# Substitutions in a nanobody against a DUF7669 domain: worked trials

The target is a DUF7669 domain-containing protein from Methanoculleus; the sequence shown may be one domain of it.

Target sequence: MVMVTHREILHAARLLVEITGNNEFTPEEIIVVLKCAGSSHPETDIRTEMRRCSVDSPKHHYTTYDYFEDIGRGRYRLIEKGL

The binder is a nanobody, a single antibody domain that reaches its target mainly through three loops, CDR1 to CDR3.

Starting nanobody: QVQLVESGGGPVEAGGSLRLSCAASGRISSDTLFAWFRQAPGKEREFLSVLSWDGGRTSIADSVKGRFTMSRDPAKITVYLQMNGLKPEDTAVYYCAAARSKRRLARFLRGEADDWGQGTQVTVSS

Computed backbone of the complex, before any changes:
Amino acid sequence: MVMVTHREILHAARLLVEITGNNEFTPEEIIVVLKCAGSSHPETDIRTEMRRCSVDSPKHHYTTYDYFEDIGRGRYRLIEKGL
Amino acid sequence: QVQLVESGGGPVEAGGSLRLSCAASGRISSDTLFAWFRQAPGKEREFLSVLSWDGGRTSIADSVKGRFTMSRDPAKITVYLQMNGLKPEDTAVYYCAAARSKRRLARFLRGEADDWGQGTQVTVSS
Repeated sequence: MVMVTHREILHAARLLVEITGNNEFTPEEIIVVLKCAGSSHPETDIRTEMRRCSVDSPKHHYTTYDYFEDIGRGRYRLIEKGL
Repeated sequence: QVQLVESGGGPVEAGGSLRLSCAASGRISSDTLFAWFRQAPGKEREFLSVLSWDGGRTSIADSVKGRFTMSRDPAKITVYLQMNGLKPEDTAVYYCAAARSKRRLARFLRGEADDWGQGTQVTVSS
């Protein structure tokens, strides 16, 4: 099984923001976009990778990317490198 | 309410092309989304593409990427699905759908549309 990439998640987030005009989204929305694009990745893998790409997450470390900020209540936004 | 009328379906030989049209009327705003779905006999409805009416930005499913393109004509209030390189597995009823708010995007992609067209049959022979 191929791990979900940070690029796939970033692309989904950018699509959501661009279509809705609102820089705020949930992991559930990312999962729907990825599944509609044909992803077979488990939801748990997608959620984990989102957290790894969030600058304020305990799962964030030197091998991840600074795309997201956790803004509370299960919501995220794109930040500088994700924009 | 948005009224949607699809056209342009029909029989086509493998490798051929078709352009589907979805003429729209009613309450259409900068917040309206349009989408194409298809449903083959005995299969679940499949998302193909989505378009934001404001600005005309689109996204397309990986299964048809490179072959299908969604577009619009704002003057005619019409969205299109250009289908190239058609294969027998593309045989299905194709539906146009609308969502009245961009905030419903994720639900819309799952097939929870506010309005649906009647569908147009595409049949691809080998």

Residues are numbered sequentially along each chain. Every structure and outcome here is computed; nothing has been measured.

The site lies on two helical stretches of the target. One offers Leu15, Leu16, Glu18, Ile19 and Thr20, with Gly21 in the loop beyond; the other offers Glu29, Val32, Val33 and Cys36. It is mostly greasy, with acidic spots at Glu18 and Glu29.

In the starting model, the binder's Leu33 (CDR1) and Ser52 (CDR2) touch target Ile19. Arg57 (CDR2) forms a salt bridge with Glu18 and hydrogen-bonds to its backbone. From CDR3, Leu105 covers Leu16, Ile19 and Thr20, Ala106 meets Glu29 and Val32, and Leu109 sits against Val33 and Cys36.

Each trial modifies the template, meaning the best design so far. At first that is the starting nanobody.

## Lys102Arg

Binder Lys102, in CDR3, lies against target Thr20. What happens when one positively charged side chain replaces another?

Prediction: the variant ranks higher and becomes the template. Arg102 still touches Thr20, adds a hydrogen bond to its backbone and reaches Ile19. Elsewhere, binder Asp62 gains a backbone-to-backbone hydrogen bond with target Ala37. Arginine's larger, flatter polar group probably offers more ways to bond than lysine's single amine.

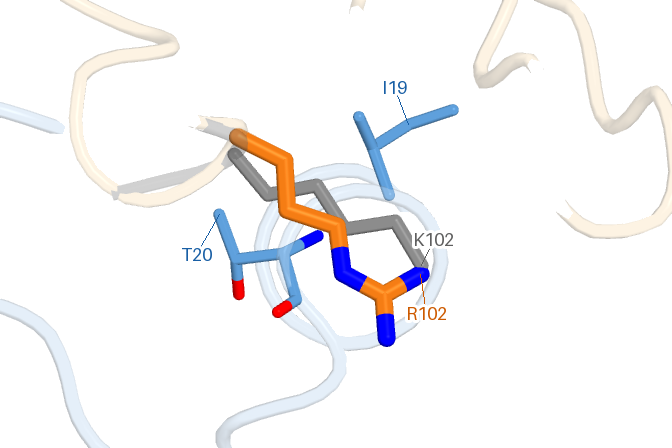
Close-up of Lys102Arg, with the old side chain gray, the new one orange, and target residues Ile19 and Thr20 blue. Dashes in these pictures mark polar contacts in a single prediction; a bond that most other predictions lack is treated as absent in the text.

## Arg104Tyr

Arg104 is also in CDR3 but has no steady contact with the target. Does an aromatic ring serve better here than a charge?

Prediction: this substitution is expected to reduce affinity, so the template stays as it is. The model gives no reliable placement for the variant, and since Arg104 touched nothing to begin with, the contacts leave the result unexplained.

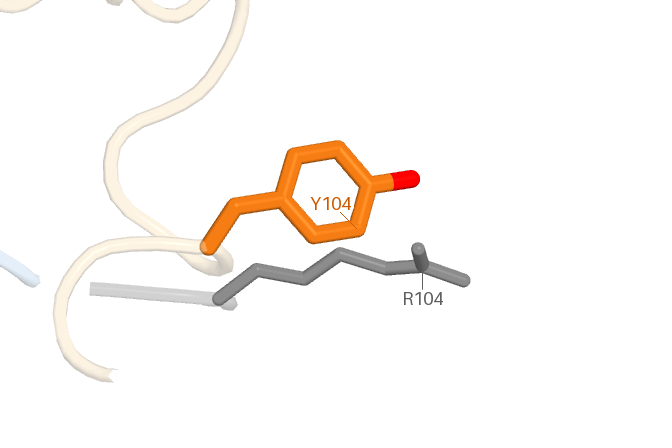
Close-up of Arg104Tyr; no target residue is close enough to be drawn.

## Leu33Phe

Leu33, in CDR1, rests on target Ile19. Would a bigger, aromatic side chain cover that isoleucine better?

Prediction: the variant is predicted to bind worse, and the template is kept. Phe33 still meets Ile19, but the whole pose shifts. Binder Val50 now reaches Ile19, and Arg57 gains hydrogen bonds to the backbones of Ile19 and Thr20. In exchange, Phe47 loses Cys36, Ser59 loses Leu15, and Asp62 loses its bond with Ala37. The extra bulk may be what displaces the binder.

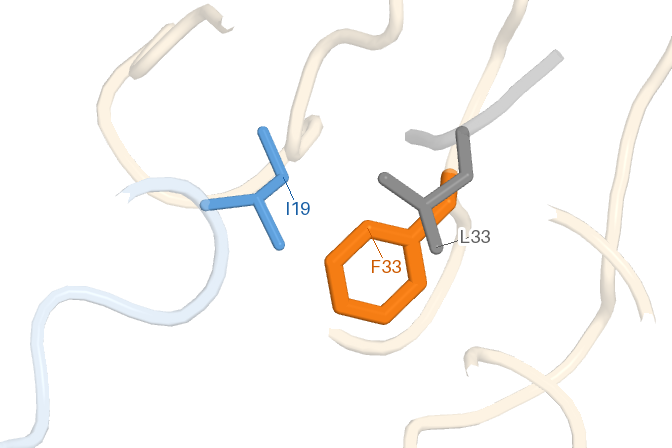
Close-up of Leu33Phe beside target residue Ile19.

## Leu109Asp

Leu109, in CDR3, sits against target Val33 and Cys36. Can a short, negatively charged side chain take its place?

Prediction: the substitution is predicted to be very harmful, and the template is unchanged. No trustworthy pose emerges, so the new contacts cannot be read. A likely reason is that aspartate brings a charge to a greasy patch that offers it no obvious partner.

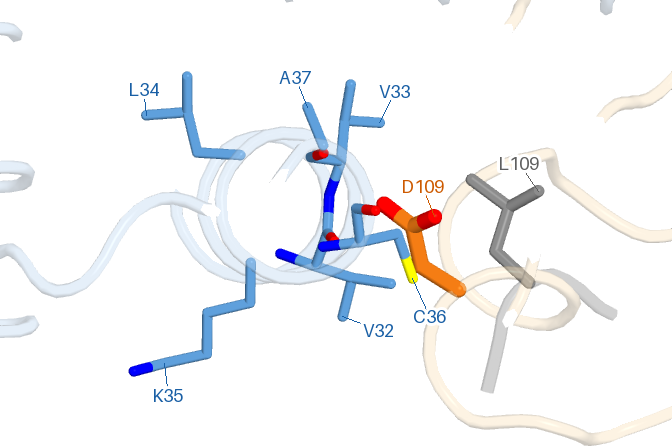
Close-up of Leu109Asp, laid onto the earlier design's pose, with target residues Val32, Val33, Leu34, Lys35, Cys36 and Ala37.

## Leu105Arg

Leu105, in CDR3, covers target Leu16, Ile19 and Thr20. Arginine is longer and positively charged: does the site accept it?

Prediction: predicted affinity is much lower, and the template stays. Again the model cannot place the variant with confidence. The probable cause is the exchange of a greasy side chain for a charged one against Leu16 and Ile19.

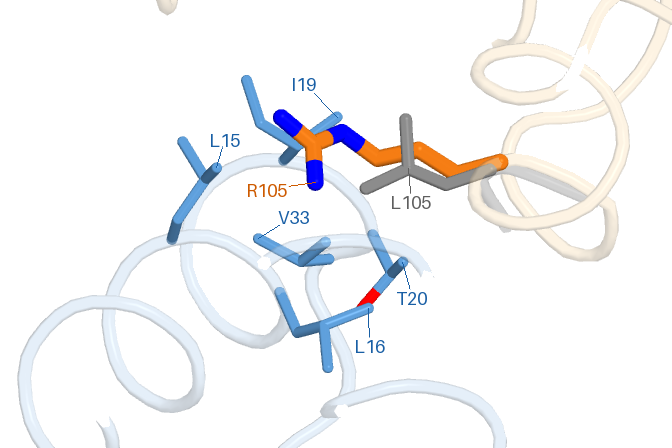
Close-up of Leu105Arg, laid onto the earlier design's pose, with target residues Leu15, Leu16, Ile19, Thr20 and Val33.

## Leu33Ala + Arg57Lys + Arg102Lys + Leu105Phe

Four contact residues change together. In the template, Leu33 meets Ile19, Arg57 meets Glu18, Arg102 holds Ile19 and Thr20, and Leu105 covers Leu16, Ile19 and Thr20. Do a smaller residue, two lysines and a phenylalanine hold the same surface?

Prediction: the variant ranks far lower, and the template is retained. Its pose is too uncertain to interpret. Alanine gives up greasy surface, which may contribute, but the trial cannot divide the blame among the four.

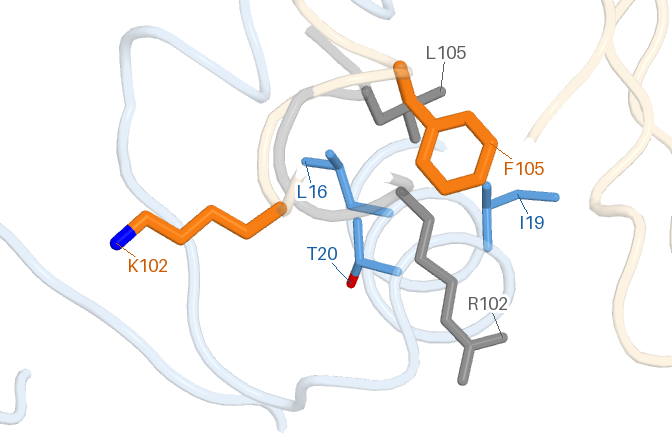
Close-up of Leu105Phe and Arg102Lys, laid onto the earlier design's pose, with target residues Leu16, Ile19 and Thr20.

## Asp54Ser + Ala99Leu + Arg104Tyr + Phe108Leu

Asp54 is in CDR2; Ala99, Arg104 and Phe108 are in CDR3. None has a steady contact with the target. Can positions away from the contacts be changed freely?

Prediction: apparently not in this combination, which is expected to reduce affinity. The template carries on. The model commits to no clear pose, and the contacts do not show why. Arg104Tyr also ranks lower when tried alone, but the other three are not separated.

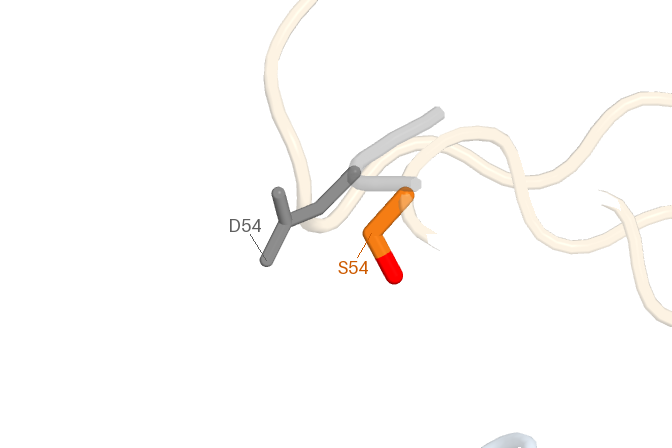
Close-up of Asp54Ser; no target residue is close enough to be drawn.

## Ser101Asn

Ser101 precedes Arg102 in CDR3 and does not itself hold the target. Does a somewhat larger polar side chain matter here?

Prediction: the substitution is predicted to be helpful, and the variant becomes the template. Asn101 makes no steady contact either. The gains are next door: Arg102 adds hydrogen bonds to the backbones of Glu18 and Ile19, and Arg103 touches target Asn22. The benefit is perhaps indirect, through the neighboring arginines.

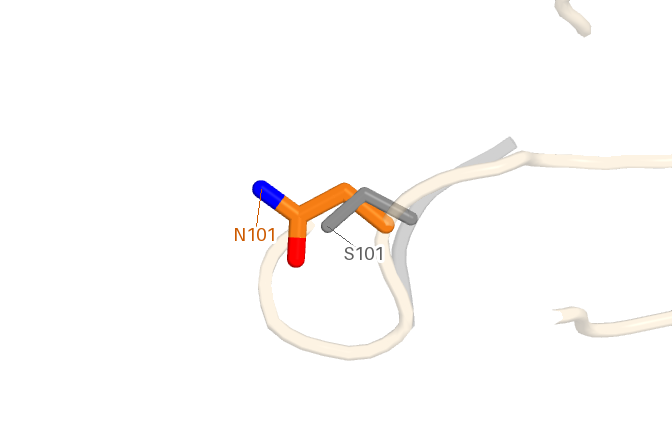
Close-up of Ser101Asn; no target residue is close enough to be drawn.

## Thr32Tyr

Thr32, in CDR1, has no steady target contact. Could a large aromatic residue add something at this edge?

Prediction: the variant is predicted to bind worse, and the template is kept. Tyr32 finds no steady contact, while Arg102 loses its hydrogen bonds to the backbones of Glu18, Ile19 and Thr20. Tyrosine's bulk may disturb the binder's own loops, though the contacts do not prove it.

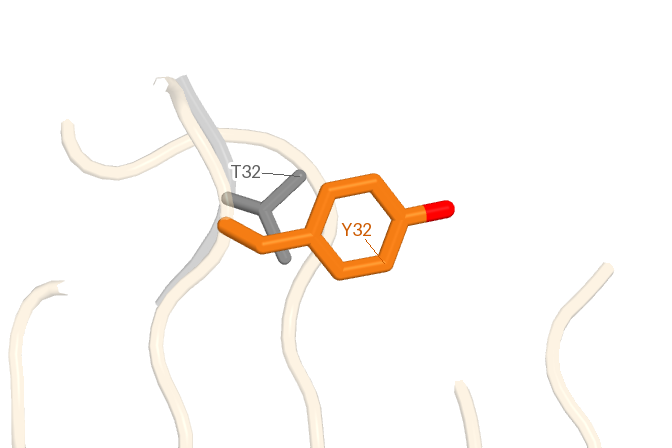
Close-up of Thr32Tyr; no target residue is close enough to be drawn.

## Ala106Leu

Ala106, in CDR3, touches target Glu29 and Val32. Would a larger greasy side chain fill the spot better?

Prediction: predicted affinity is much lower, and the template stands. Leu106 keeps both contacts, but its surroundings suffer. Arg102 loses its bond to Thr20, Leu105 loses Thr20, and Arg103 loses Asn22, while Arg57 comes close to target Arg14, which carries the same charge. The simplest inference is that leucine is too big for this position.

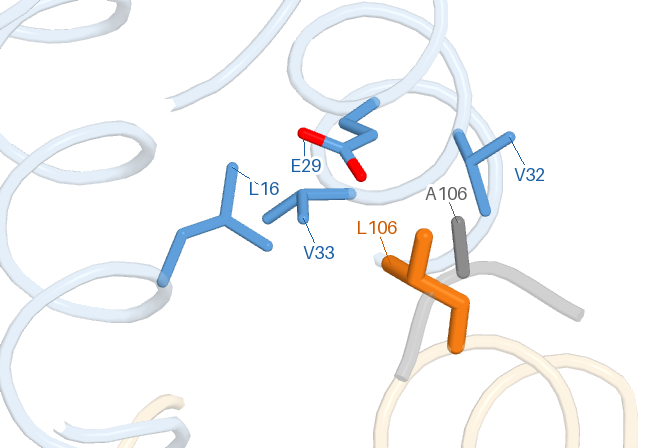
Close-up of Ala106Leu with target residues Leu16, Glu29, Val32 and Val33.

## Ser52Arg + Ala99Ile + Arg104Tyr + Leu105Phe

Ser52 (CDR2) touches Ile19, and Leu105 (CDR3) covers Leu16, Ile19 and Thr20. Ala99 and Arg104, both in CDR3, have no steady contact. What does this joint change do?

Prediction: the combination is expected to enhance affinity and becomes the template. Arg52 hydrogen-bonds to the backbone of Glu18, Phe105 spans Leu15, Leu16 and Ile19, and Val50 reaches Ile19. Contacts from Ser59 to Leu15 and from Asp62 to Ala37 disappear. A positive charge near Glu18 and a broad ring on greasy residues both suit the site, but this trial cannot say which substitution matters most.

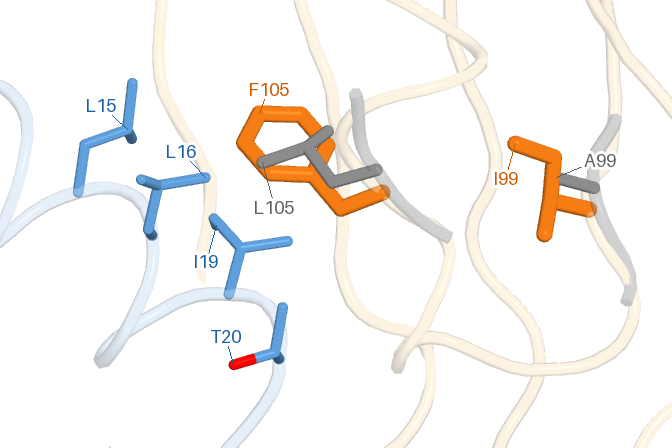
Close-up of Leu105Phe and Ala99Ile with target residues Leu15, Leu16, Ile19 and Thr20.

## Arg52Tyr

Arg52 now bonds to the backbone of target Glu18. Can tyrosine, large but uncharged, replace it?

Prediction: the variant ranks far lower, so Arg52 remains in the template. Tyr52 only grazes Glu18, and two neighboring contacts vanish: Val50 with Ile19 and Phe105 with Leu15. Losing the positive charge beside an acidic residue is a plausible cause.

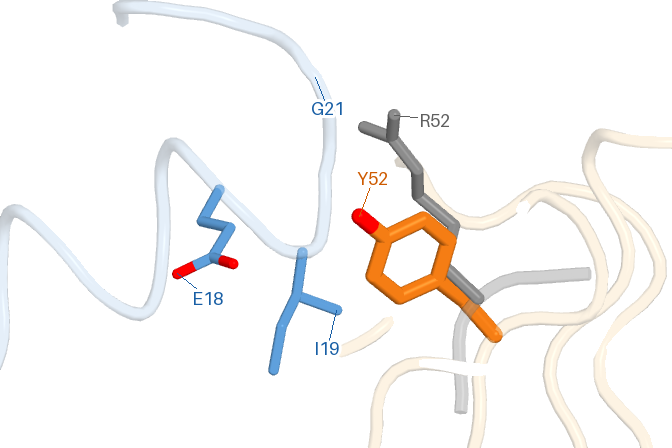
Close-up of Arg52Tyr with target residues Glu18, Ile19 and Gly21.

## Arg103Thr

Arg103, in CDR3, makes only a marginal contact with target Thr20. Is its long, charged side chain needed?

Prediction: the substitution is predicted to be harmless, ranking about level with the template, which is kept. Thr103 brushes Thr20 and Glu29 just as lightly. With so little contact at stake, a small effect is unsurprising.

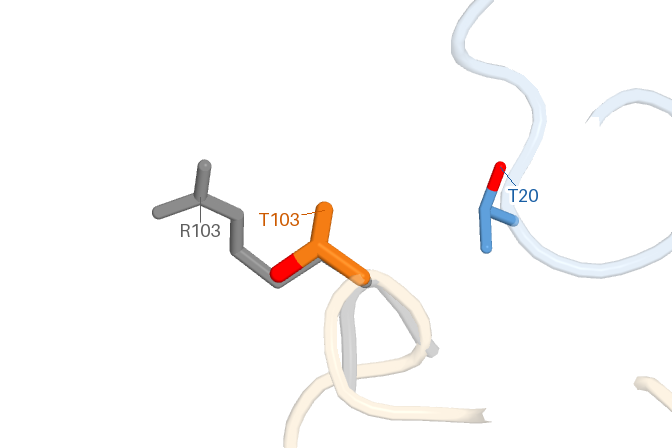
Close-up of Arg103Thr with target residue Thr20.

## Arg52Gln

Glutamine is polar like arginine but carries no charge. Is polarity enough at position 52?

Prediction: predicted affinity is lower, and the template keeps Arg52. Gln52 makes only weak contact with Glu18 and Ile19, without the backbone hydrogen bond. As with tyrosine, Val50 loses Ile19 and Phe105 loses Leu15. The missing charge again fits the result.

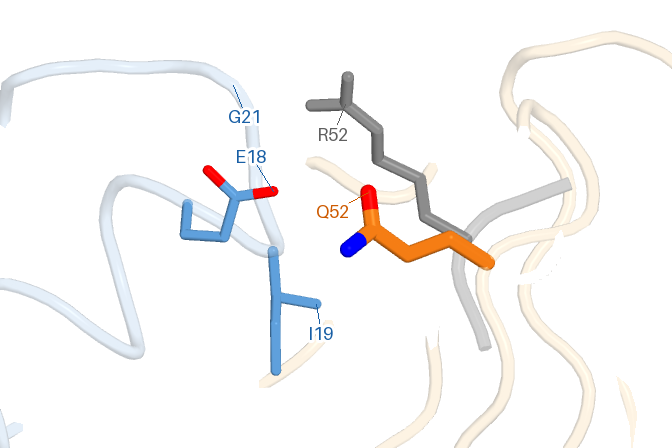
Close-up of Arg52Gln with target residues Glu18, Ile19 and Gly21.

## Arg103Ser

Serine is smaller still than threonine. Does position 103 respond to it?

Prediction: hardly at all; the variant ranks about the same, and the template does not change. Ser103 has the same faint contacts with Thr20 and Glu29, consistent with a position that carries little of the interface.

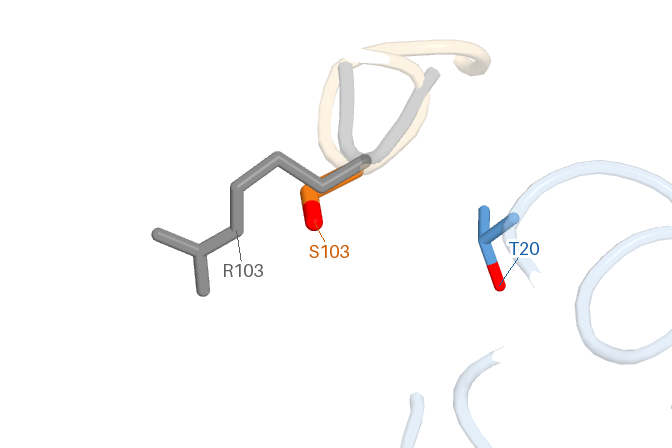
Close-up of Arg103Ser with target residue Thr20.

## Leu33Trp + Arg57Tyr + Arg102Ser + Phe105Leu

Leu33 meets Ile19, Arg57 pairs with Glu18, Arg102 bonds to the backbone of Thr20, and Phe105 covers Leu15, Leu16 and Ile19. What if all four change at once?

Prediction: the set is predicted to be very harmful, and the template survives. No dependable pose is found. Two positive charges are lost near Glu18, which may contribute, but the four effects cannot be separated.

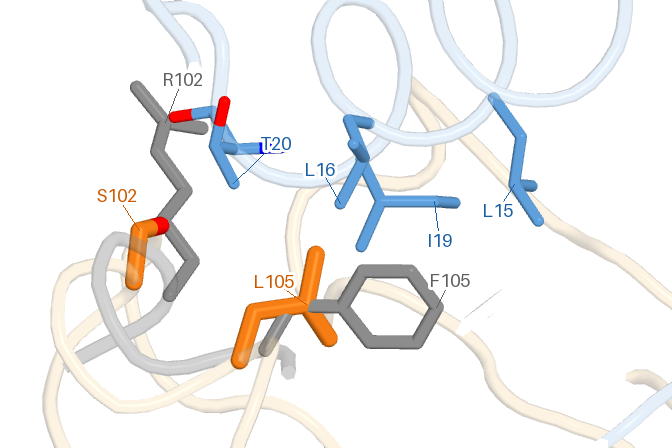
Close-up of Phe105Leu and Arg102Ser, laid onto the earlier design's pose, with target residues Leu15, Leu16, Ile19 and Thr20.

## The final design

The best design overall is the one formed at Ser52Arg + Ala99Ile + Arg104Tyr + Leu105Phe, which also carries Lys102Arg and Ser101Asn. It ranks far higher than the starting nanobody, and its modelled interface is confident.

Final nanobody: QVQLVESGGGPVEAGGSLRLSCAASGRISSDTLFAWFRQAPGKEREFLSVLRWDGGRTSIADSVKGRFTMSRDPAKITVYLQMNGLKPEDTAVYYCAAIRNRRYFARFLRGEADDWGQGTQVTVSS

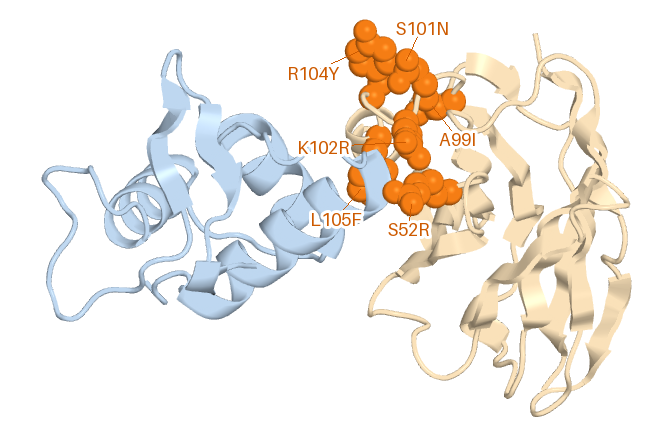
The whole final complex, target pale blue and binder pale orange, with the side chains that differ from the start shown as orange spheres.

## What this target wants from a binder

The predictions favor greasy side chains over the target's greasy surface. Leu109 covers Val32, Val33 and Cys36, and Leu33 covers Ile19; aspartate at 109 and phenylalanine at 33 each rank lower. Position 105 should also stay greasy, since arginine there ranks far lower. Phenylalanine sits there in the final design, but it was only ever tried alongside other substitutions, so its edge over leucine is unproven.

Around Glu18 and Thr20, they favor positive charge. Arginine outranks lysine at 102, and outranks tyrosine and glutamine at 52. Arg57 keeps its salt bridge with Glu18 throughout the accepted designs, though it was never tested alone.

Size matters too: alanine is preferred to leucine at 106, and threonine to tyrosine at 32. Asn101 helps without touching the target, whereas position 103 tolerates small polar residues. Tyr104 remains ambiguous, ranking lower alone in an early template yet belonging to the final design. What to avoid is charge against the greasy patch, added bulk where the fit is close, and the loss of arginine beside Glu18.